An isoleucine sat in a loop of our target, offering a greasy, branched side chain right beside a polar asparagine. The target was a DUF3168 domain-containing protein from Clostridium, possibly just one domain of it, and its partner was a minibinder of 91 residues.

The target sequence was: MNKLTLYYDELEKVLPTATTYIEPTFKFTGDNLAIEVKIGEDIQDLSYYEGITLVIRVVGIIEQQFDIINKTFEIDKLVNNFKFSNLDRIVRENIYYSNYIDKDKFNTVLMYKIRNYK

The starting binder was: GRRVADVRLDDNISVDIYEDGDRYVARVRVRESDLSRLLDRPYAYDRDDDDPGVAVFPLSMPPTADAQNFDLGDRRLSVVRDGDRWRLYEN

Backbone model:
């Protein structure tokens, strides 16, 4: 079993409403927020450590900007320094938080590495 | 990807913008001598291919956004697109 499957399985328990893909038909009505998790889009493998990219995006209507930001940092509290069953750990990237408006949606991005020091 | 912009805040901090298909990819470039002043633990970072004294950090840039806000240490920065031009400034 590859490590990505383990990471997705264990993060699903921490973030049960998150998906790996936000459907184009997702309904942003009311106070719904979409949470997207992407693991392994980049992998850094050095002699003394391995780093696998983890990106979490929170999306909603612009009117809910502060709810989206609050949710983002609630997620960060759960995810930062999380330790998987294989002892790999989630640590923040050096630039770990950003946000943008894309069309009519406010987006936040959290960027981490899943690291194992060798 | 094709680099479409190289925008500078000052002598030490800049952002390269690459077009990759129908999305943009941004890389934040920081002169290495400033890293300990800006970041507590700047471990495991890439270096610029052409200037090894420059650290490079990824920034997830959306394909259609006009601006992206991010933190570099305690400093809040924005990379902004206006038509065909890009700018980098501190908030």
């Amino acid at each position: 079993m590859n490590k990505l499957t383990l990471y997705y399985d264990e993060l699903e328990k921490v973030l049960p409403t998150a998906t790996t893909y936000i459907e184009p038909t997702f309904k942003f009505t009311g106070d719904n927020l979409a949470i997207e998790v992407k693991i392994g889009e980049d992998i850094q493998d050095l002699s003394y450590y391995e780093g696998i990219t983890l990106v979490i995006r929170v999306v909603g209507i612009i009117e809910q900007q502060f709810d989206i930001i609050n949710k983002t940092f609630e997620i960060d509290k759960l995810v930062n320094n999380f330790k998987f069953s294989n002892l790999d750990r989630i640590v923040r990237e050096n630039i770990y938080y950003s946000n943008y408006i894309d069309k009519d949606k406010f987006n936040t991005v959290l960027m981490y590495k899943i690291r194992n020091y060798k | 990807g094709r680099r479409v912009a190289d925008v500078r805040l000052d002598d030490n901090i800049s952002v390269d913008i690459y077009e990759d298909g129908d999305r943009y990819v941004a890389r934040v470039r920081v002169r290495e001598s400033d890293l300990s002043r800006l970041l507590d633990r700047p471990y495991a970072y890439d270096r610029d291919d052409d200037d090894p004294g420059v650290a490079v950090f990824p920034l997830s840039m959306p394909p259609t956004a006009d601006a992206q806000n991010f933190d570099l240490g305690d400093r809040r920065l924005s990379v902004v697109r206006d038509g065909d031009r890009w700018r980098l400034y501190e908030n």

Every structure I will describe was computed, and every effect rests on how a predicted interface was rated, so nothing here was measured.

That isoleucine was Ile95, and in the starting model the binder's Val28, Phe57, Phe70 and Leu72 gathered around it. The binder's fifth strand ran alongside target Ser98 and Asn99, while a binder loop reached over target Tyr100 and Asp102. Each new design was built on the best one so far, which I will call the incumbent, and compared with it.

We began with Tyr45Asn, which underperformed badly in silico. The binder's Tyr45, in a loop, had only grazed target Asn94, yet with asparagine there the binder could not be placed with confidence. So light a contact hardly explained the loss. The ring may have supported the loop itself.

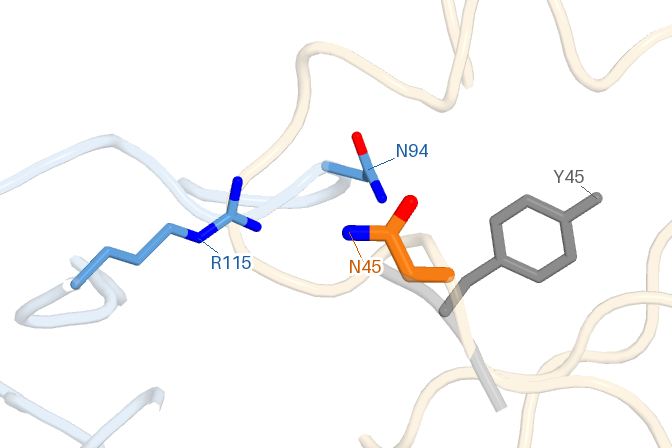
Tyr45Asn is laid onto the earlier pose near target Asn94 and Arg115, with the old side chain gray, the new one orange and target residues blue. Only one of the repeated predictions is pictured each time, with dashes for its possible hydrogen bonds; some don't hold up in repeat predictions, and the text doesn't count them.

Ala65Tyr also fell far below the incumbent. The binder's Ala65, another loop residue, had rested against target Tyr100, and the substitution left no dependable model of the complex. A methyl group can lie very close to an aromatic ring, and a whole phenol may have been too much for that space.

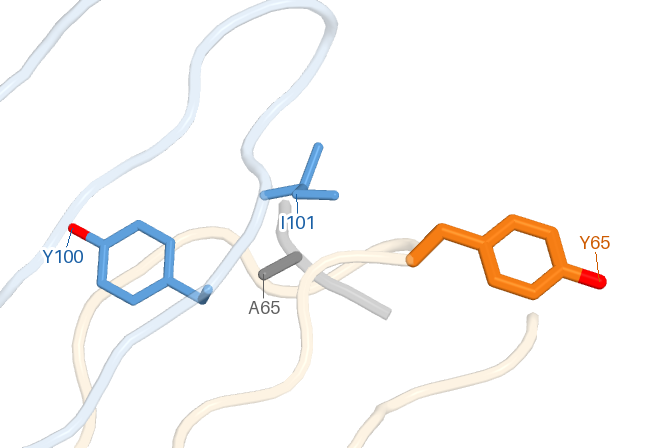
Ala65Tyr is overlaid on the earlier pose beside target Tyr100 and Ile101.

Next came Leu72Ile, and it underperformed by a wide margin. Leu72, on the binder's fifth strand, had leaned on target Ile95, whereas the isoleucine version had no trustworthy placement. The two side chains are isomers, but isoleucine branches nearer the backbone, so I would infer that shape mattered here as well as hydrophobicity.

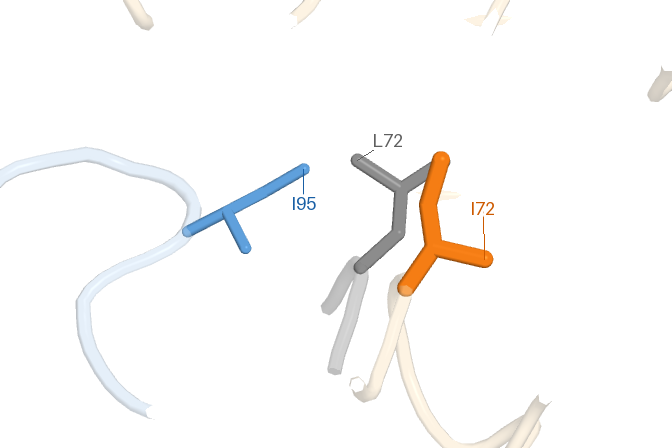
Leu72Ile is shown with target Ile95.

With Ala44Leu, the design did much worse in silico. The binder's loop alanine had nestled against target Tyr49, and with leucine the docking became uncertain. The extra bulk may have crowded the target or distorted the loop.

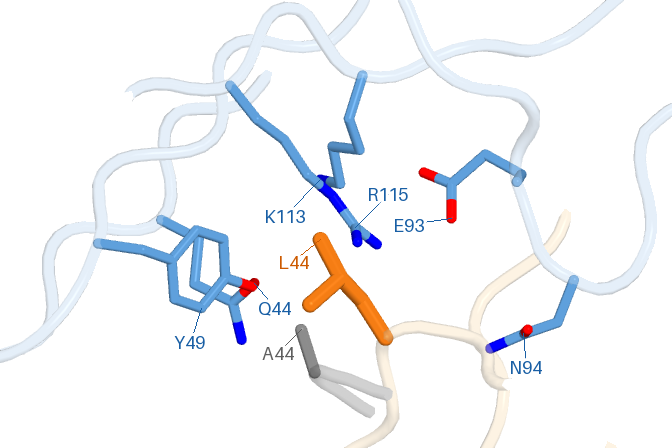
Ala44Leu is set onto the earlier pose among target residues including Tyr49, Asn94 and Arg115.

Tyr45Ala underperformed severely. Tyrosine's faint touch on target Asn94 again gave way to a complex that could not be modelled reliably. A polar replacement and a small nonpolar one had now fared alike, which suggested that the large ring did structural work the interface contacts did not reveal.

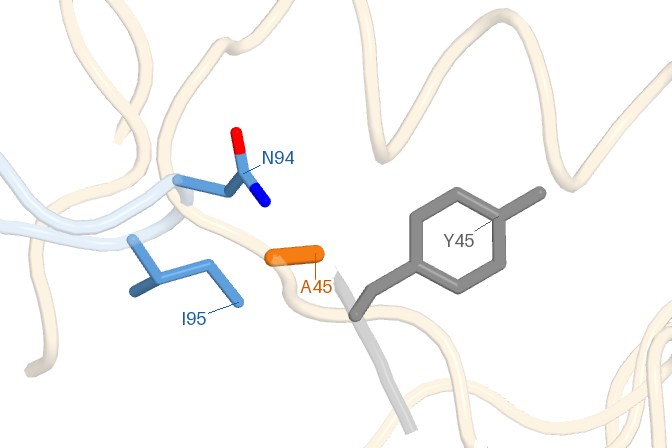
Tyr45Ala is superimposed on the earlier pose near target Asn94 and Ile95.

The incumbent far outperformed the design carrying Asn69Gln. On the binder's fifth strand, Asn69 had hydrogen-bonded to target Asn99 both backbone to backbone and through its side chain. Glutamine keeps the amide and adds a methylene, yet no convincing arrangement emerged. Perhaps the longer, more flexible side chain fitted poorly beside the paired strands.

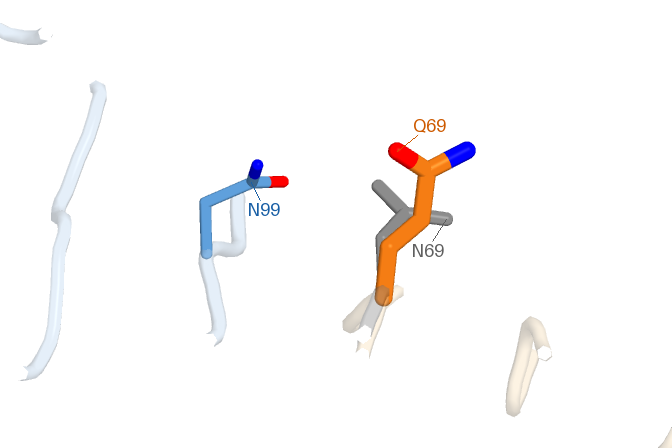
Asn69Gln is laid onto the earlier pose opposite target Asn99.

Leu39Lys and Ala65Phe arrived together, and the pair plainly underperformed. The binder's loop residue Leu39 had lain against target Asn94, while lysine found no lasting partner. Phe65 gave up alanine's seat on target Tyr100 and merely brushed Ile101. Elsewhere, the binder's Tyr43 settled against target Arg115. I cannot divide the blame, though both designs with a ring at position 65 had done poorly.

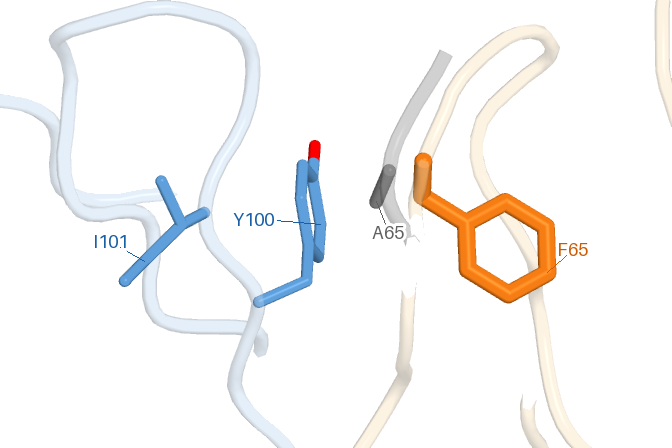
Ala65Phe is shown with target Tyr100 and Ile101.

For Ala67Ile, the result in silico was a steep drop. Ala67, on the binder's fifth strand, had just skimmed target Asn99 and Tyr100, and isoleucine left the binder's position unresolved. Branched residues generally suit strands, so lack of room seemed the likelier explanation.

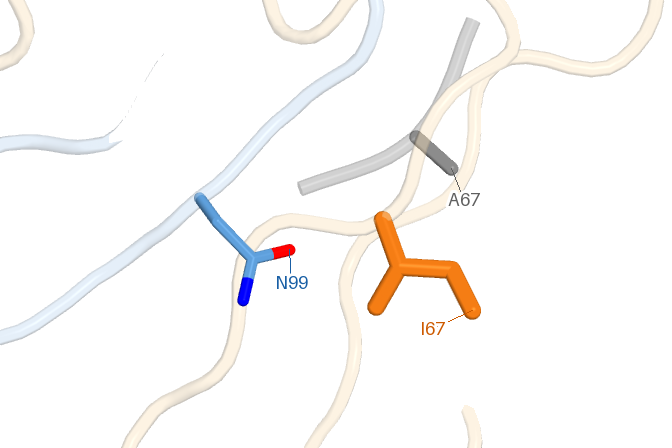
Ala67Ile is overlaid on the earlier pose next to target Asn99.

Then came Leu72Phe, which heavily underperformed the incumbent. In place of the binder leucine's fit against target Ile95, there was no credible docked model. Both an isomer and a larger aromatic had now lost out, as one would expect of a spot that closely matched leucine's outline.

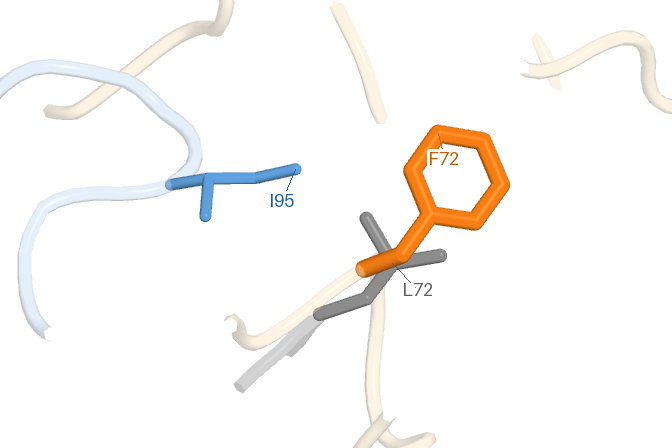
Leu72Phe is placed on the earlier pose beside target Ile95.

Phe70Glu likewise underperformed greatly. From the binder's fifth strand, Phe70 had covered target Ile95 and Ser98, and with glutamate the prediction did not settle on a reliable complex. Exchanging a ring for a carboxylate probably removed hydrophobic surface and put a charge where it was costly to bury.

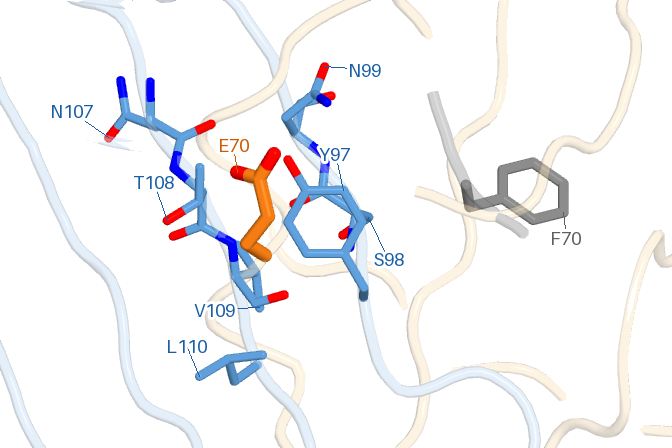
Phe70Glu is superimposed on the earlier pose, with target Tyr97, Ser98 and Asn99 among the residues drawn.

Asp71Met clearly outperformed the starting design in silico and became the incumbent. Asp71, also on the binder's fifth strand, had made only glancing contact with target Ile95 and Tyr97. Met71 formed a backbone-to-backbone hydrogen bond with Tyr97, extending the strand pairing. Notice that the methionine side chain did not make this bond. Methionine is more comfortable in a strand than aspartate, so it may have helped the backbone line up, and shedding the charge may also have helped.

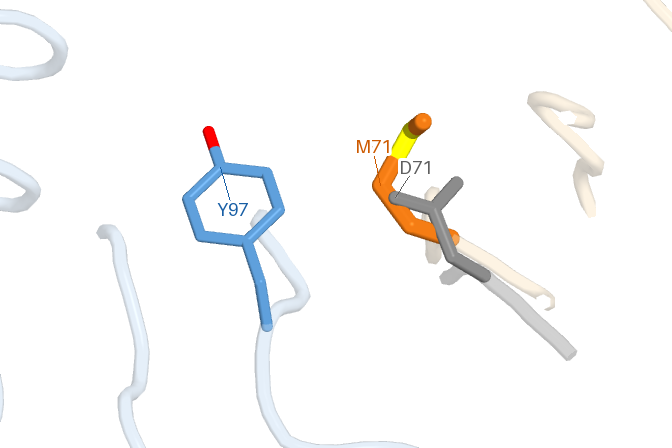
Asp71Met is shown alongside target Tyr97.

On that background, Tyr43Gln performed about level with the incumbent and was not kept. The binder's loop tyrosine had spread across target Val91, Arg92 and Asn94, with a backbone hydrogen bond to Asn94. Glutamine retained that bond, gave up the packing and hydrogen-bonded to target Arg115. It looked like an even trade of aromatic surface for a polar contact.

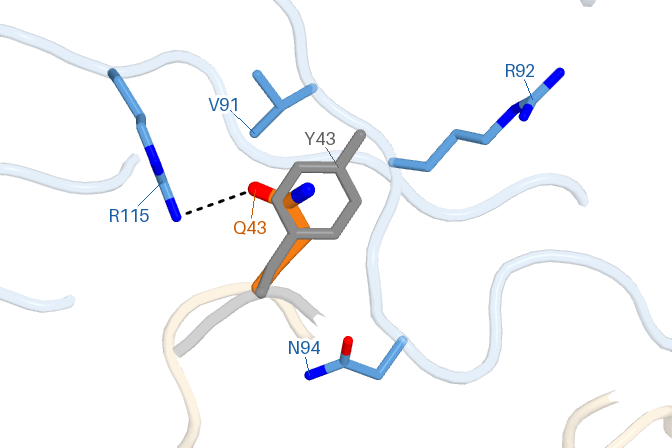
Tyr43Gln is shown with target Val91, Arg92, Asn94 and Arg115.

Pro58Arg outperformed the incumbent by a clear margin and took its place. At this position on the binder's fourth strand, proline and arginine alike came only marginally into contact with target Met111. Elsewhere, the binder's Tyr43 came to rest on target Arg115, and its Gln68 lost a hydrogen bond to target Ser98. These shifts did not readily explain the gain. Proline lacks a backbone NH and often disrupts sheets, so removing it may have steadied the binder's own fold.

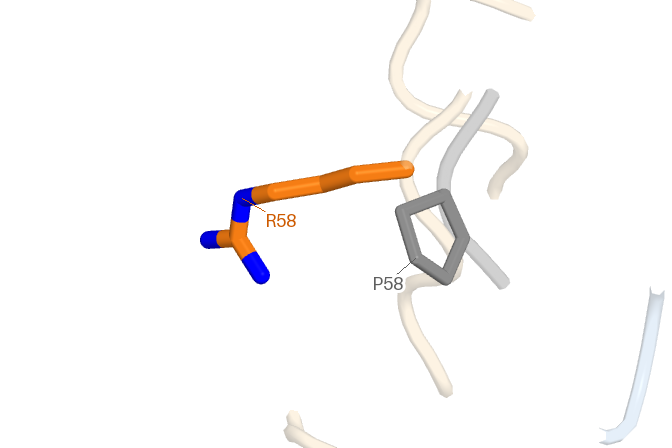
Pro58Arg is shown with no target residue near enough to be drawn.

Asn69Thr made no appreciable difference in silico, and the incumbent stayed. The binder's threonine kept the backbone pairing with target Asn99 but lost asparagine's side-chain hydrogen bond, which therefore seemed dispensable. Taken with the glutamine result, this suggested that a compact side chain mattered more than an amide, although the two were tried on different backgrounds.

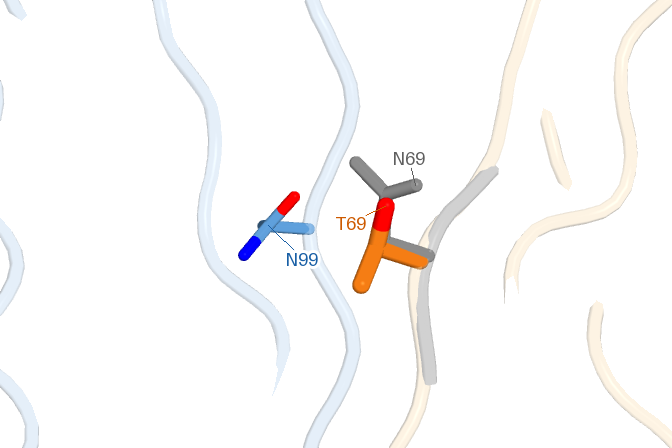
Asn69Thr is shown opposite target Asn99.

The combination of Arg58Tyr and Thr64Tyr underperformed by a long way. The binder's residue 58 remained at the fringe of target Met111. In the binder's loop, Thr64 had hydrogen-bonded to target Asp102, whereas Tyr64 simply lay against Asp102 and Lys103. The binder's Gln68 regained its bond to target Ser98, but its Leu59 lost hold of target Ile95. A short hydroxyl is a good partner for a carboxylate, so losing it was a plausible cost, though neither substitution was tested alone.

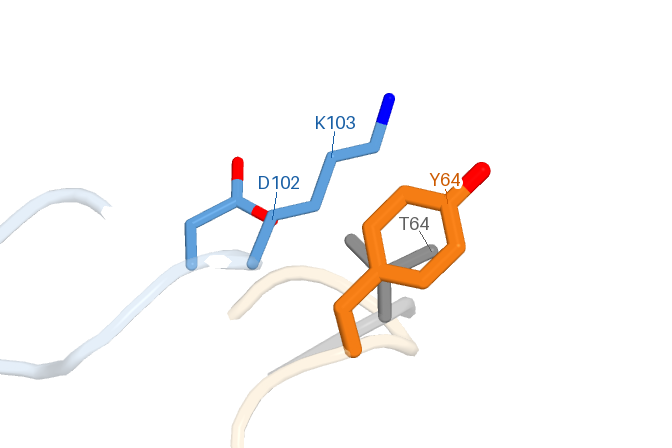
Thr64Tyr is shown with target Asp102 and Lys103.

Tyr43Gln returned in the company of Gln68Leu, and this design distinctly outperformed the incumbent, replacing it. The binder's Tyr43 had by then been lying against target Tyr49, Val91 and Arg115. Glutamine again kept the backbone bond to target Asn94 and hydrogen-bonded to Arg115. On the binder's fifth strand, Leu68 touched target Ser98, Asn99 and Tyr100 as lightly as Gln68 had. It is tempting to credit the leucine, since Tyr43Gln alone had been neutral, but that comparison predated Arg58. The gain belonged to the pair, and the contacts did little to explain it.

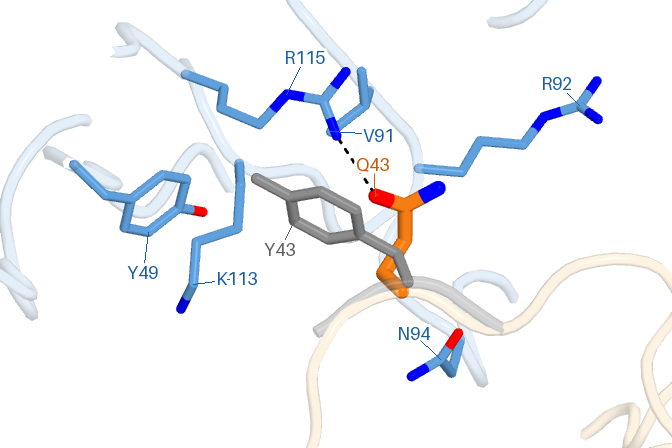
Tyr43Gln is shown among target residues including Tyr49, Val91, Asn94 and Arg115.

With Pro42Leu and Gln43Lys, the design roughly matched the incumbent in silico and was set aside. In the binder's loop, Leu42 grazed target Asn94 just as proline had. Lys43 kept the backbone bond to Asn94 and leaned on that residue, and it exchanged the hydrogen bond to target Arg115 for one to the backbone of target Arg92. The binder's Ala44 also gained a backbone bond to Asn94. These new contacts brought no net benefit, and the loop seemed able to meet the target in several comparable ways.

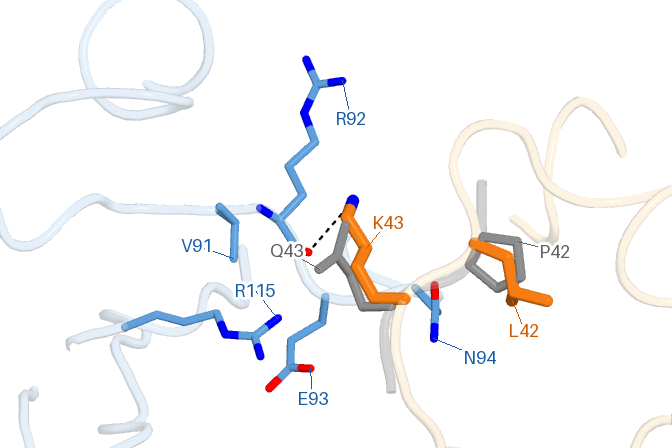
Gln43Lys and Pro42Leu are shown with target residues including Arg92, Asn94 and Arg115.

The best design overall thus carried Tyr43Gln, Pro58Arg, Gln68Leu and Asp71Met. It far outperformed the start in silico, and its interface was predicted with confidence.

Its sequence was: GRRVADVRLDDNISVDIYEDGDRYVARVRVRESDLSRLLDRPQAYDRDDDDPGVAVFRLSMPPTADALNFMLGDRRLSVVRDGDRWRLYEN

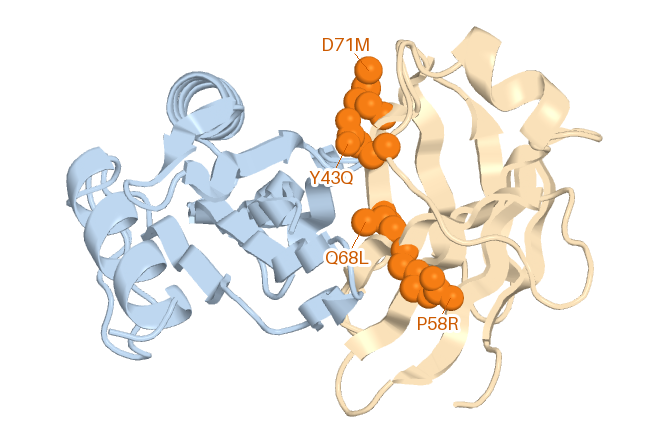
The whole final complex is shown with the target pale blue, the binder pale orange and the side chains that differ from the start as orange spheres.

So what did this target want from a binder? The predictions favored a fitted hydrophobic cradle for target Ile95, built from the binder's Val28, Phe57, Leu59, Phe70 and Leu72. They also favored backbone pairing with target Tyr97 and Asn99, with methionine at binder position 71 and a compact asparagine or threonine at 69.

At one flank, the preferred model had the binder's Pro62 and small Ala65 against target Tyr100, and Thr64 hydrogen-bonded to target Asp102. At the other, binder Leu39 and Phe57 met target Asn94, as did the backbone of residue 43, whose side chain could vary. Glutamine there, reaching target Arg115, was favored in combination with Leu68. Away from the main contacts, the predictions preferred arginine to proline at binder position 58, and they preferred keeping Tyr45.

They argued against added bulk at the binder's alanines 44, 65 and 67, a longer amide at 69, a negative charge at 70, and any reshaping of Leu72 against target Ile95.